A cysteine, followed along its strand by two phenylalanines with a glycine between them, marked the site on our target, a PqqD family protein from an uncultured Sphingomonas species. Every structure and binding effect described here was inferred by computation, and none was measured.

The target sequence, possibly one domain of the protein, was: MRISEDTLFARATSLLEAEVDDELVALDVKLGKCFGFNPVATSTWKLLAQTRSFAELRRELMEEYEVNAERCTEELAALLHELVETGLAEQVEAAADAR

The binder was a nanobody, which began as: EVQLVESGGGLVQAGDSLRLSCTASGRTDGILNMAWFRQAPGKEREFVSVIQKNIGVTDYADSVRGRFSISADSAKNTVYLQMNSLKPEDTAVYYCAVATGFVVALSTDPEDFDHWGQGTQVTVSS

Numbering ran sequentially along each chain, without an antibody scheme. In the starting model, the binder's CDR3 loop lay along a target strand, with Phe102, Val104 and Leu106 making backbone hydrogen bonds to target Asn38, Gly36 and Cys34, respectively. Binder Val103 rested against target Phe35, Phe37 and Leu83, while CDR1 and CDR2 supplied further contacts.

The first design changed Leu32 to Gln in CDR1, and predicted binding was stronger. The leucine had leaned on target Phe37 and Asn38, whereas the glutamine lay against Gly36. A polar amide may have suited the strand's backbone better than a hydrocarbon did. Although CDR2 gave up some packing with target Val20 and Val25, this became the parent sequence, the one on which further mutations were made.

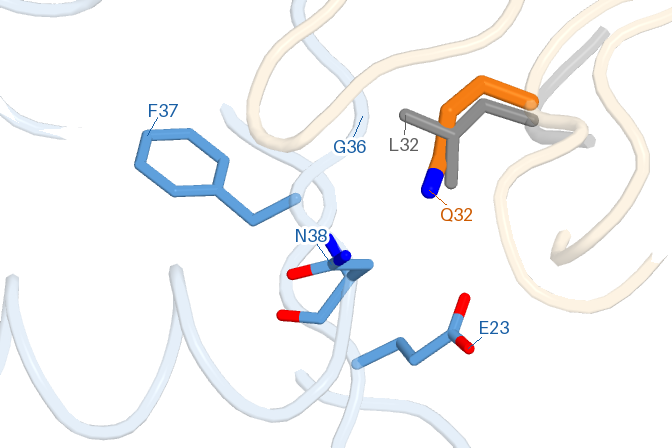
Leu32 to Gln, with the old side chain gray, the new one orange, and target Glu23, Gly36, Phe37 and Asn38 blue. In every panel, a dashed line is a polar contact in that particular model; the discussion ignores those that don't recur across predictions.

Combining Ile55 to Lys, Val103 to Lys, Val104 to Tyr and Ala105 to Glu gave a far poorer predicted binder. No reliable complex emerged. In the parent sequence, Ile55 had touched target Val25, and both Val103 and Ala105 had met target Phe35. Putting charges against these nonpolar surfaces was plausibly costly, though no single mutation could be blamed.

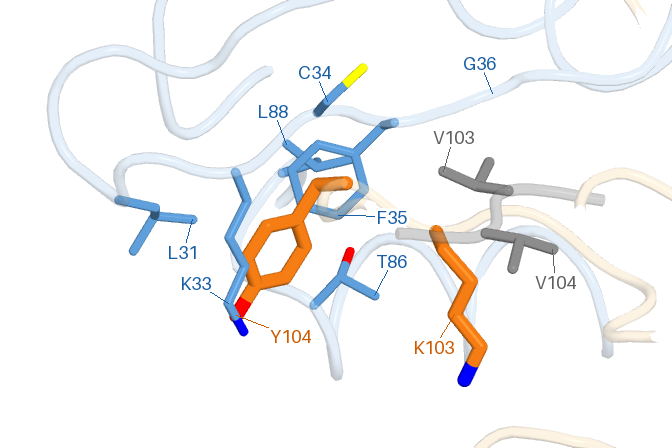
Val104 to Tyr and Val103 to Lys, laid onto the earlier pose near target Phe35, Gly36 and Leu88.

Gly101 to Asp with Phe102 to Tyr was strongly disfavored by the calculation. The binder could not be placed with confidence. Its glycine had grazed target Asn38 and Glu82, and its phenylalanine had sat among target Val40, Ala78, Leu79 and Glu82. The aspartate may have been repelled by that glutamate, or either larger side chain may have lacked room.

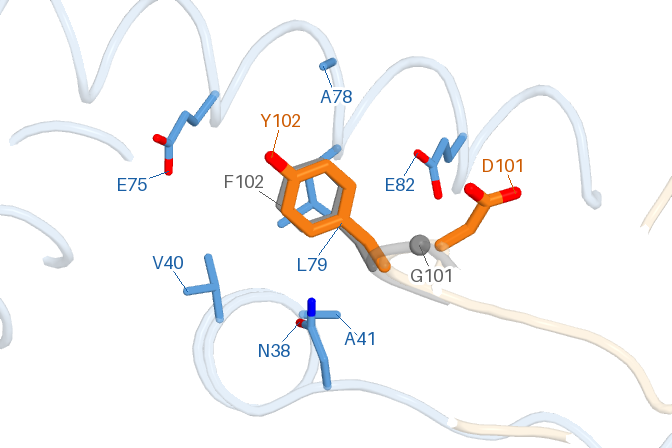
Phe102 to Tyr and Gly101 to Asp beside target Asn38, Leu79 and Glu82.

With Gly30 to Leu, Phe102 to His, Leu106 to Trp and Asp109 to Lys, predicted binding was improved. His102 kept the backbone bonds of the phenylalanine, gave up packing with target Val40 and Ala78, and added hydrogen bonds to target Glu75 and Glu82. A polar ring seemed well matched to this acidic helix. Trp106 kept the backbone bond to target Cys34 and now rested against it too, while Leu30 only brushed target Asn38 and Lys109 made no lasting contact.

Elsewhere, binder Gln32 gained a hydrogen bond to the backbone of target Gly36. Binder Arg27 formed a salt bridge with target Glu75, and binder Lys53 lost its bridge to target Glu23. The four mutations shared the credit, and all entered the parent sequence.

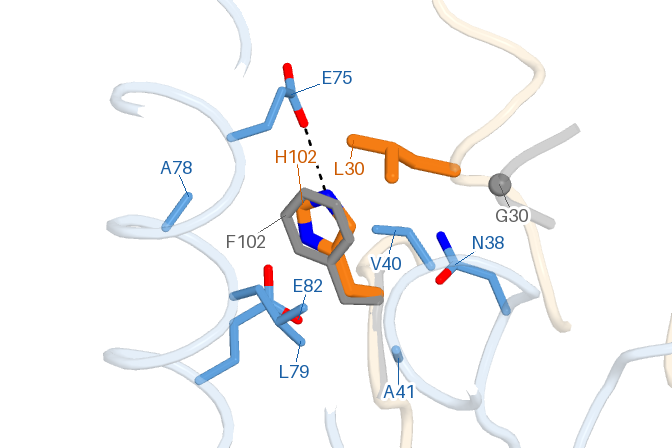
Phe102 to His and Gly30 to Leu with target Asn38, Glu75, Leu79 and Glu82.

Asn54 to Leu left predicted binding essentially unchanged. This CDR2 position traded a hydrogen bond to target Glu23 for packing against Val20 and Glu23, perhaps an even exchange. The parent sequence kept its asparagine.

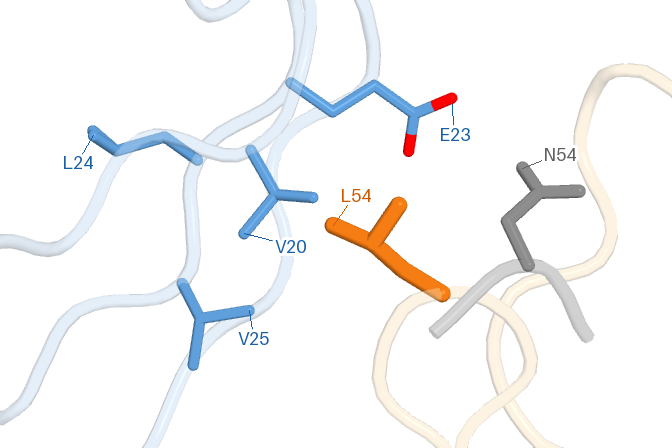
Asn54 to Leu near target Val20, Glu23 and Val25.

The calculation favored the design carrying Arg27 to Lys and Gln52 to Val. The arginine's salt bridge to target Glu75 disappeared, as did the glutamine's faint contact with target Glu23, and neither replacement engaged the target steadily. Binder Trp106 did gain packing against target Val25, so the benefit may have been indirect, but the contacts offered no clear explanation. Both mutations joined the parent sequence.

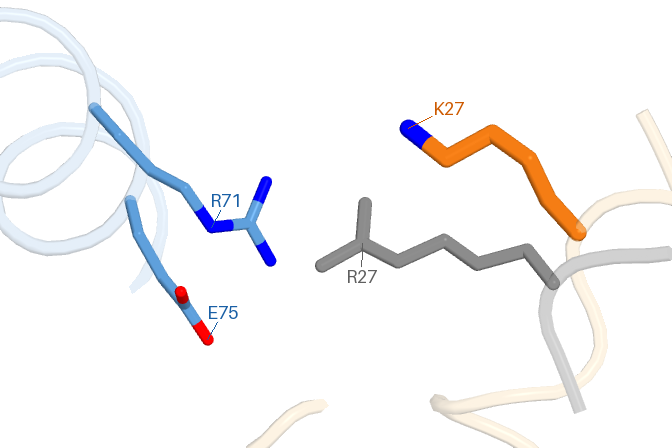
Arg27 to Lys with target Arg71 and Glu75.

Leu30 to Tyr made predicted binding weaker. Where the CDR1 leucine had skimmed target Asn38, the tyrosine formed a hydrogen bond to target Glu75. The contacts did not account for the loss, although an exposed hydrogen bond often gains little over bonding to water. Leucine stayed.

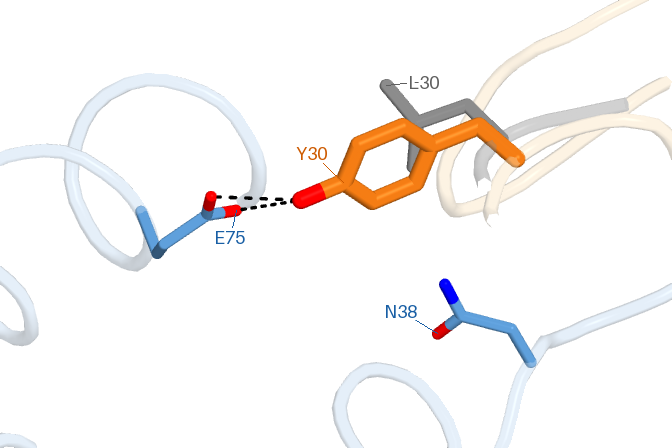
Leu30 to Tyr beside target Asn38 and Glu75.

For Ile55 to Asn, Gly101 to Leu, Val103 to Ile and Val104 to Gly together, predicted binding was sharply reduced, and the design was dropped. It yielded no trustworthy arrangement of the chains. Binder Val104 had paired with the backbone of target Gly36, and a flexible glycine may have loosened that pairing. Added bulk at binder positions 101 and 103 was another possible cause.

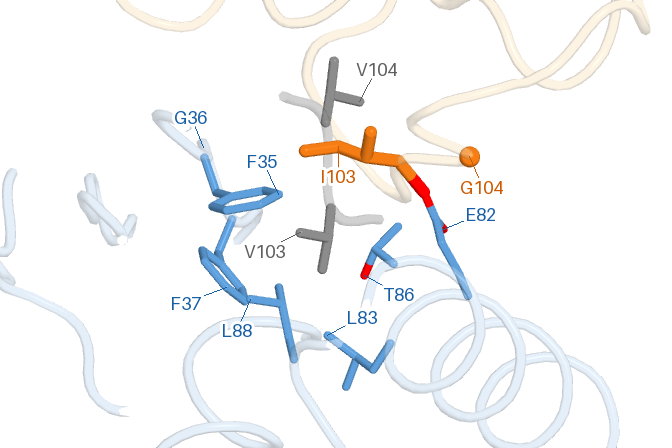
Val103 to Ile and Val104 to Gly near target Phe35, Gly36, Phe37 and Leu83.

A design with His102 to Phe, Val103 to Ile, Val104 to Gln and Ala105 to Val was a much poorer predicted binder. The backbone pairing survived, Val105 still met target Phe35, and Ile103 even reached target Ala41 and Leu79. However, the histidine's side-chain bonds to target Glu75 and Glu82 were gone, and binder Trp106 left target Val25. Extra nonpolar contact apparently did not compensate, and the parent sequence stood.

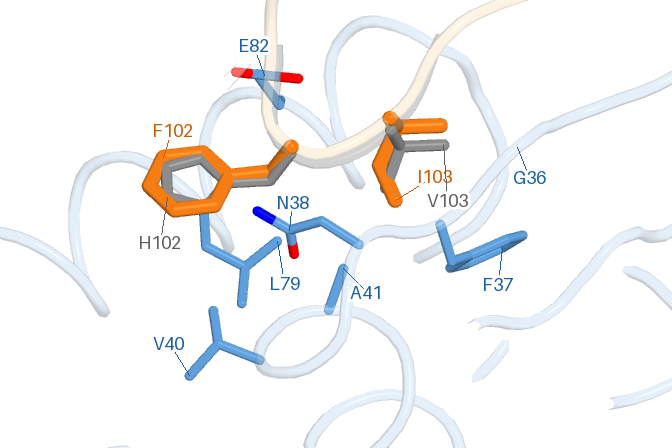
His102 to Phe and Val103 to Ile with target Phe37, Asn38, Ala41, Leu79 and Glu82.

Predicted binding was far weaker after Asn54 to Ser, His102 to Asn, Ala105 to Pro and Trp106 to Leu. Ser54 still bonded to target Glu23, and Leu106 remained against the strand. Asn102 held on to target Asn38 and Glu82 but no longer reached Glu75, while Pro105 made only glancing contact with target Cys34 and Phe35. The shorter reach of asparagine or the constrained backbone of proline could have been responsible. None of the four was kept.

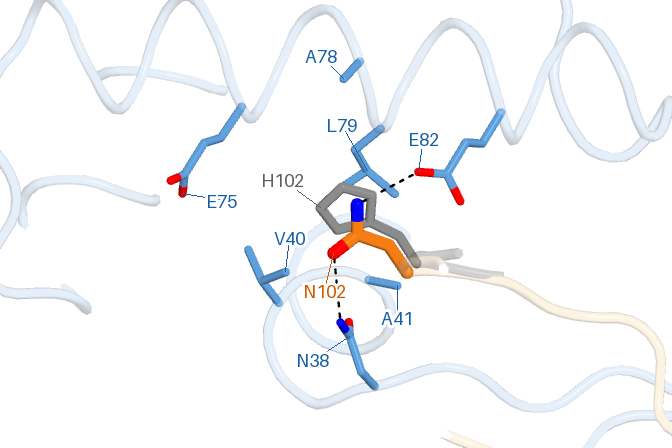
His102 to Asn among target Asn38, Glu75, Leu79 and Glu82.

The calculation heavily disfavored Leu30 to Glu paired with Gly101 to Val, and gave no dependable pose. Both original residues had lightly touched target Asn38. A new negative charge near an acidic surface, or a branched side chain in place of glycine, might have disrupted the fit.

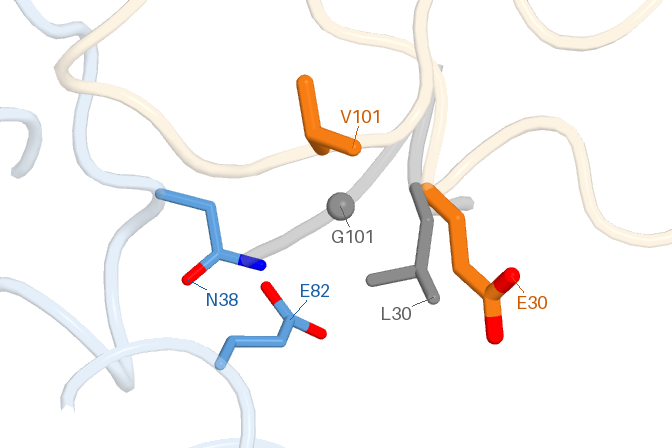
Gly101 to Val and Leu30 to Glu, laid onto the earlier pose beside target Asn38 and Glu82.

Asn54 to Ala with Gly101 to Ala greatly reduced predicted binding. The binder's placement was again uncertain. Alanine could not reproduce the asparagine's hydrogen bond to target Glu23, but leucine had lost that bond at no evident cost. Suspicion therefore fell on binder position 101, where even a methyl group may have been too much.

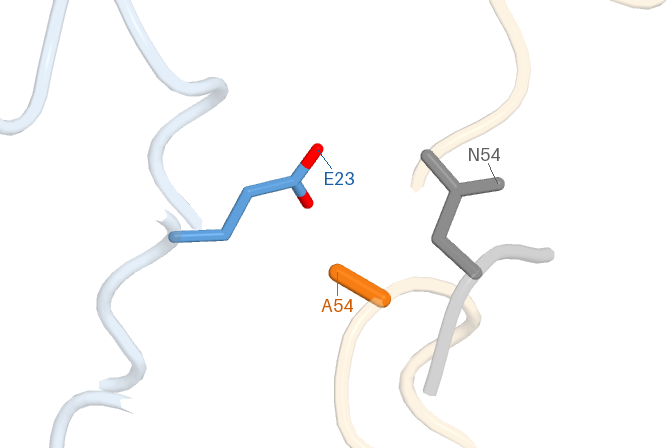
Asn54 to Ala next to target Glu23.

Changing His102 to Leu and Val103 to Leu produced a far poorer predicted binder, with no convincing complex. Leucine had no polar side chain to offer target Glu75 and Glu82. At binder position 103, its longer shape may also have fitted less well against target Phe35, Phe37 and Leu83.

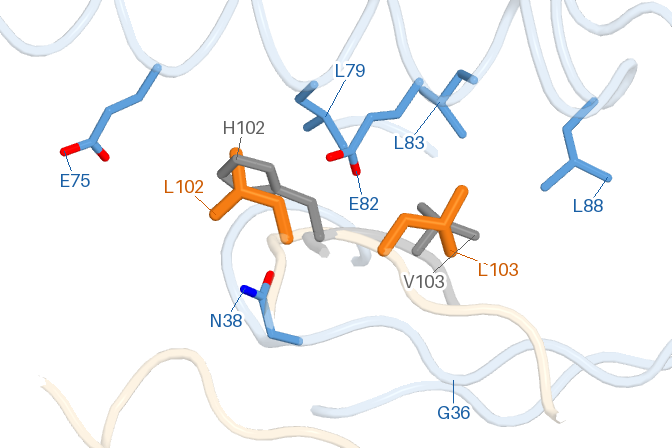
His102 to Leu and Val103 to Leu near target Glu75, Leu79, Glu82 and Leu83.

With Ile55 to Leu and Ala105 to Phe, predicted binding was much weaker. Binder position 55 exchanged a slight contact with target Val25 for packing against Val20, and Phe105 touched target Lys33 as well as Phe35. These contacts left the loss unexplained, and the parent sequence remained as it was.

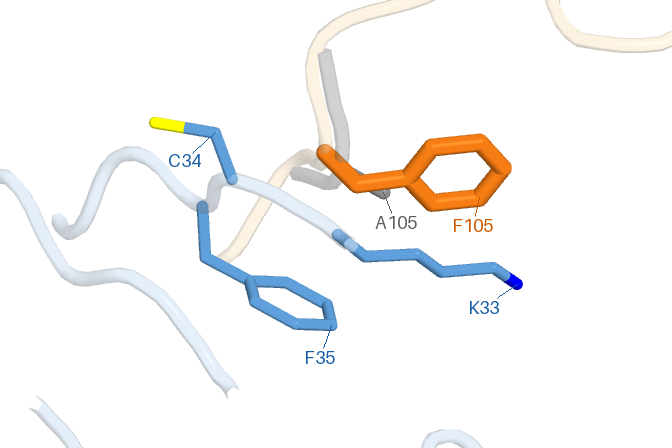
Ala105 to Phe alongside target Lys33, Cys34 and Phe35.

Gly101 to Arg, on its own, was strongly disfavored by the calculation. The glycine had lain near target Glu82, so a positive charge might have looked attractive, yet no credible pose was found. This design isolated the position. Since acidic, small and nonpolar replacements had also accompanied large losses, the loop probably needed glycine's tiny size or its backbone freedom.

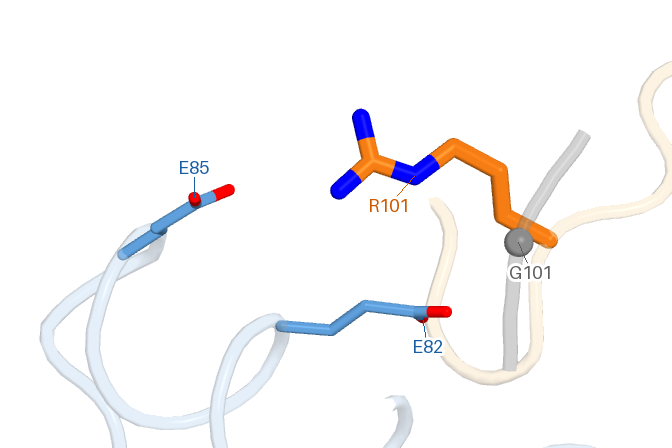
Gly101 to Arg with target Glu82 and Glu85.

Gly101 to Arg, Val103 to Ala, Val104 to Pro and Trp106 to Phe together left predicted binding far weaker. The complex was unresolved, which the arginine alone could have explained. In addition, proline lacked the backbone NH for pairing with target Gly36, and alanine and phenylalanine offered less packing surface than the residues they replaced.

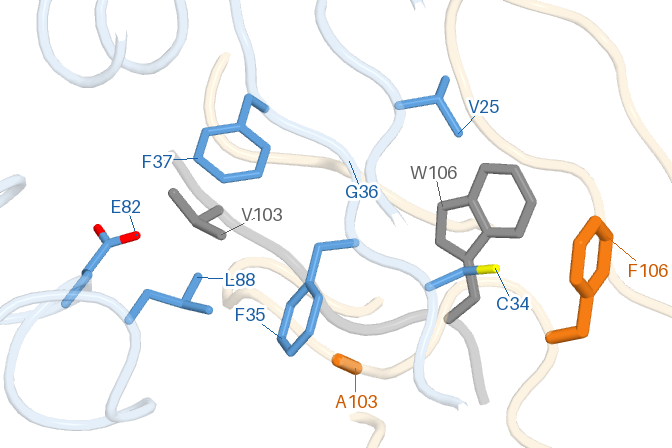
Val103 to Ala and Trp106 to Phe, laid onto the earlier pose near target Val25, Cys34, Phe35 and Phe37.

Gln32 to Leu and Trp106 to Leu, both returns to starting residues, made a much poorer predicted binder. Leu32 lay against target Asn38 and lost the hydrogen bond to Gly36. Leu106 kept its hold on target Cys34 but no longer touched Val25. This suggested that the glutamine, the tryptophan or both mattered, and both were retained.

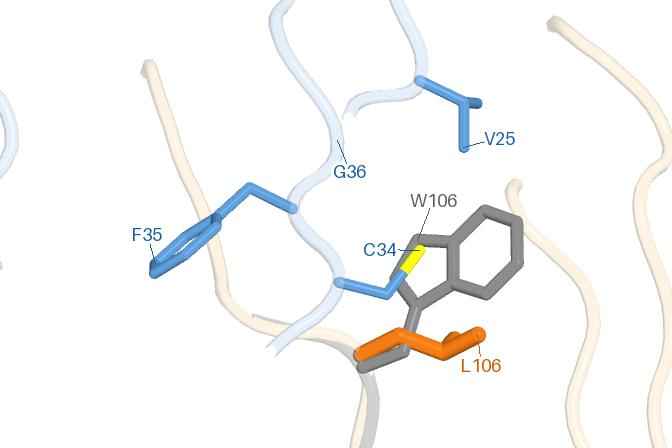
Trp106 to Leu beside target Val25, Cys34, Phe35 and Gly36.

Predicted binding was severely reduced by Ile55 to Val with Gly101 to Phe. The model could not settle on a placement. Binder Ile55 had scarcely reached target Val25, so the large ring in place of glycine seemed the likelier cause.

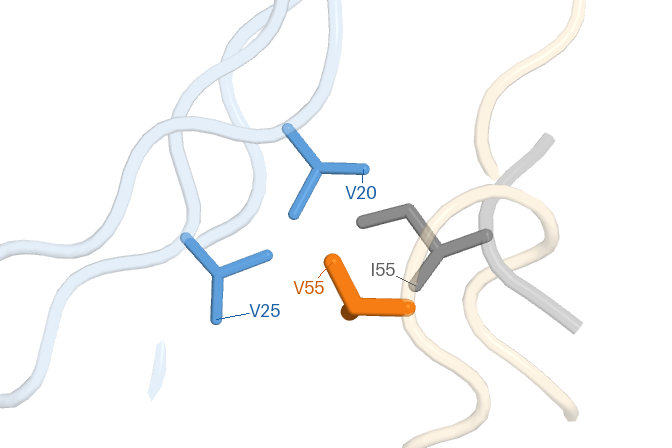
Ile55 to Val near target Val20 and Val25.

Leu30 to Phe with Gln32 to Ser was heavily disfavored by the calculation, and no reliable interface could be read. Serine may have been too short to reach the backbone of target Gly36. An aromatic ring at binder position 30 had also fared poorly as tyrosine, so either mutation could have contributed.

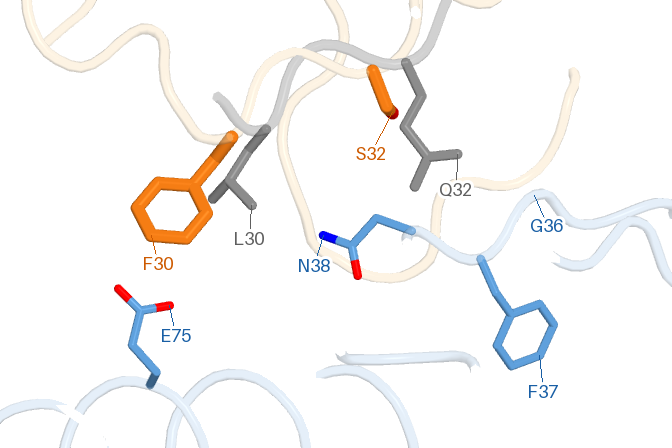
Gln32 to Ser and Leu30 to Phe with target Gly36, Phe37, Asn38 and Glu75.

The best design overall was thus the sixth, a far better predicted binder than the start, with a confidently modelled interface. It carried Arg27 to Lys, Gly30 to Leu, Leu32 to Gln, Gln52 to Val, Phe102 to His, Leu106 to Trp and Asp109 to Lys.

Its sequence was: EVQLVESGGGLVQAGDSLRLSCTASGKTDLIQNMAWFRQAPGKEREFVSVIVKNIGVTDYADSVRGRFSISADSAKNTVYLQMNSLKPEDTAVYYCAVATGHVVAWSTKPEDFDHWGQGTQVTVSS

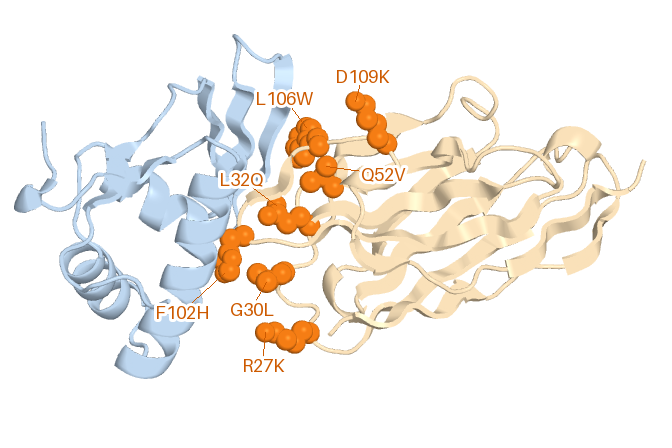
The whole final complex, with the target pale blue, the binder pale orange, and side chains that differ from the start as orange spheres.

So what did this target want from a binder? The predictions favored a CDR3 whose backbone, at positions 102, 104 and 106, paired with target Asn38, Gly36 and Cys34. Along that loop they favored glycine at 101, a histidine at 102 that reached target Glu75 and Glu82, a compact valine at 103 for the nonpolar patch, a strand-friendly valine at 104, a small alanine at 105, and a broad tryptophan at 106 against target Val25 and Cys34. Apart from the glycine, these preferences were inferred from mutations made in groups.

Outside CDR3, the predictions favored glutamine at binder position 32, within reach of the target's backbone, and accepted either asparagine or leucine at 54. They disfavored designs with any of the tested replacements for Gly101, an aromatic ring at 30, charges against the nonpolar patch, or proline within the paired stretch. Added contacts alone were no guarantee of stronger predicted binding.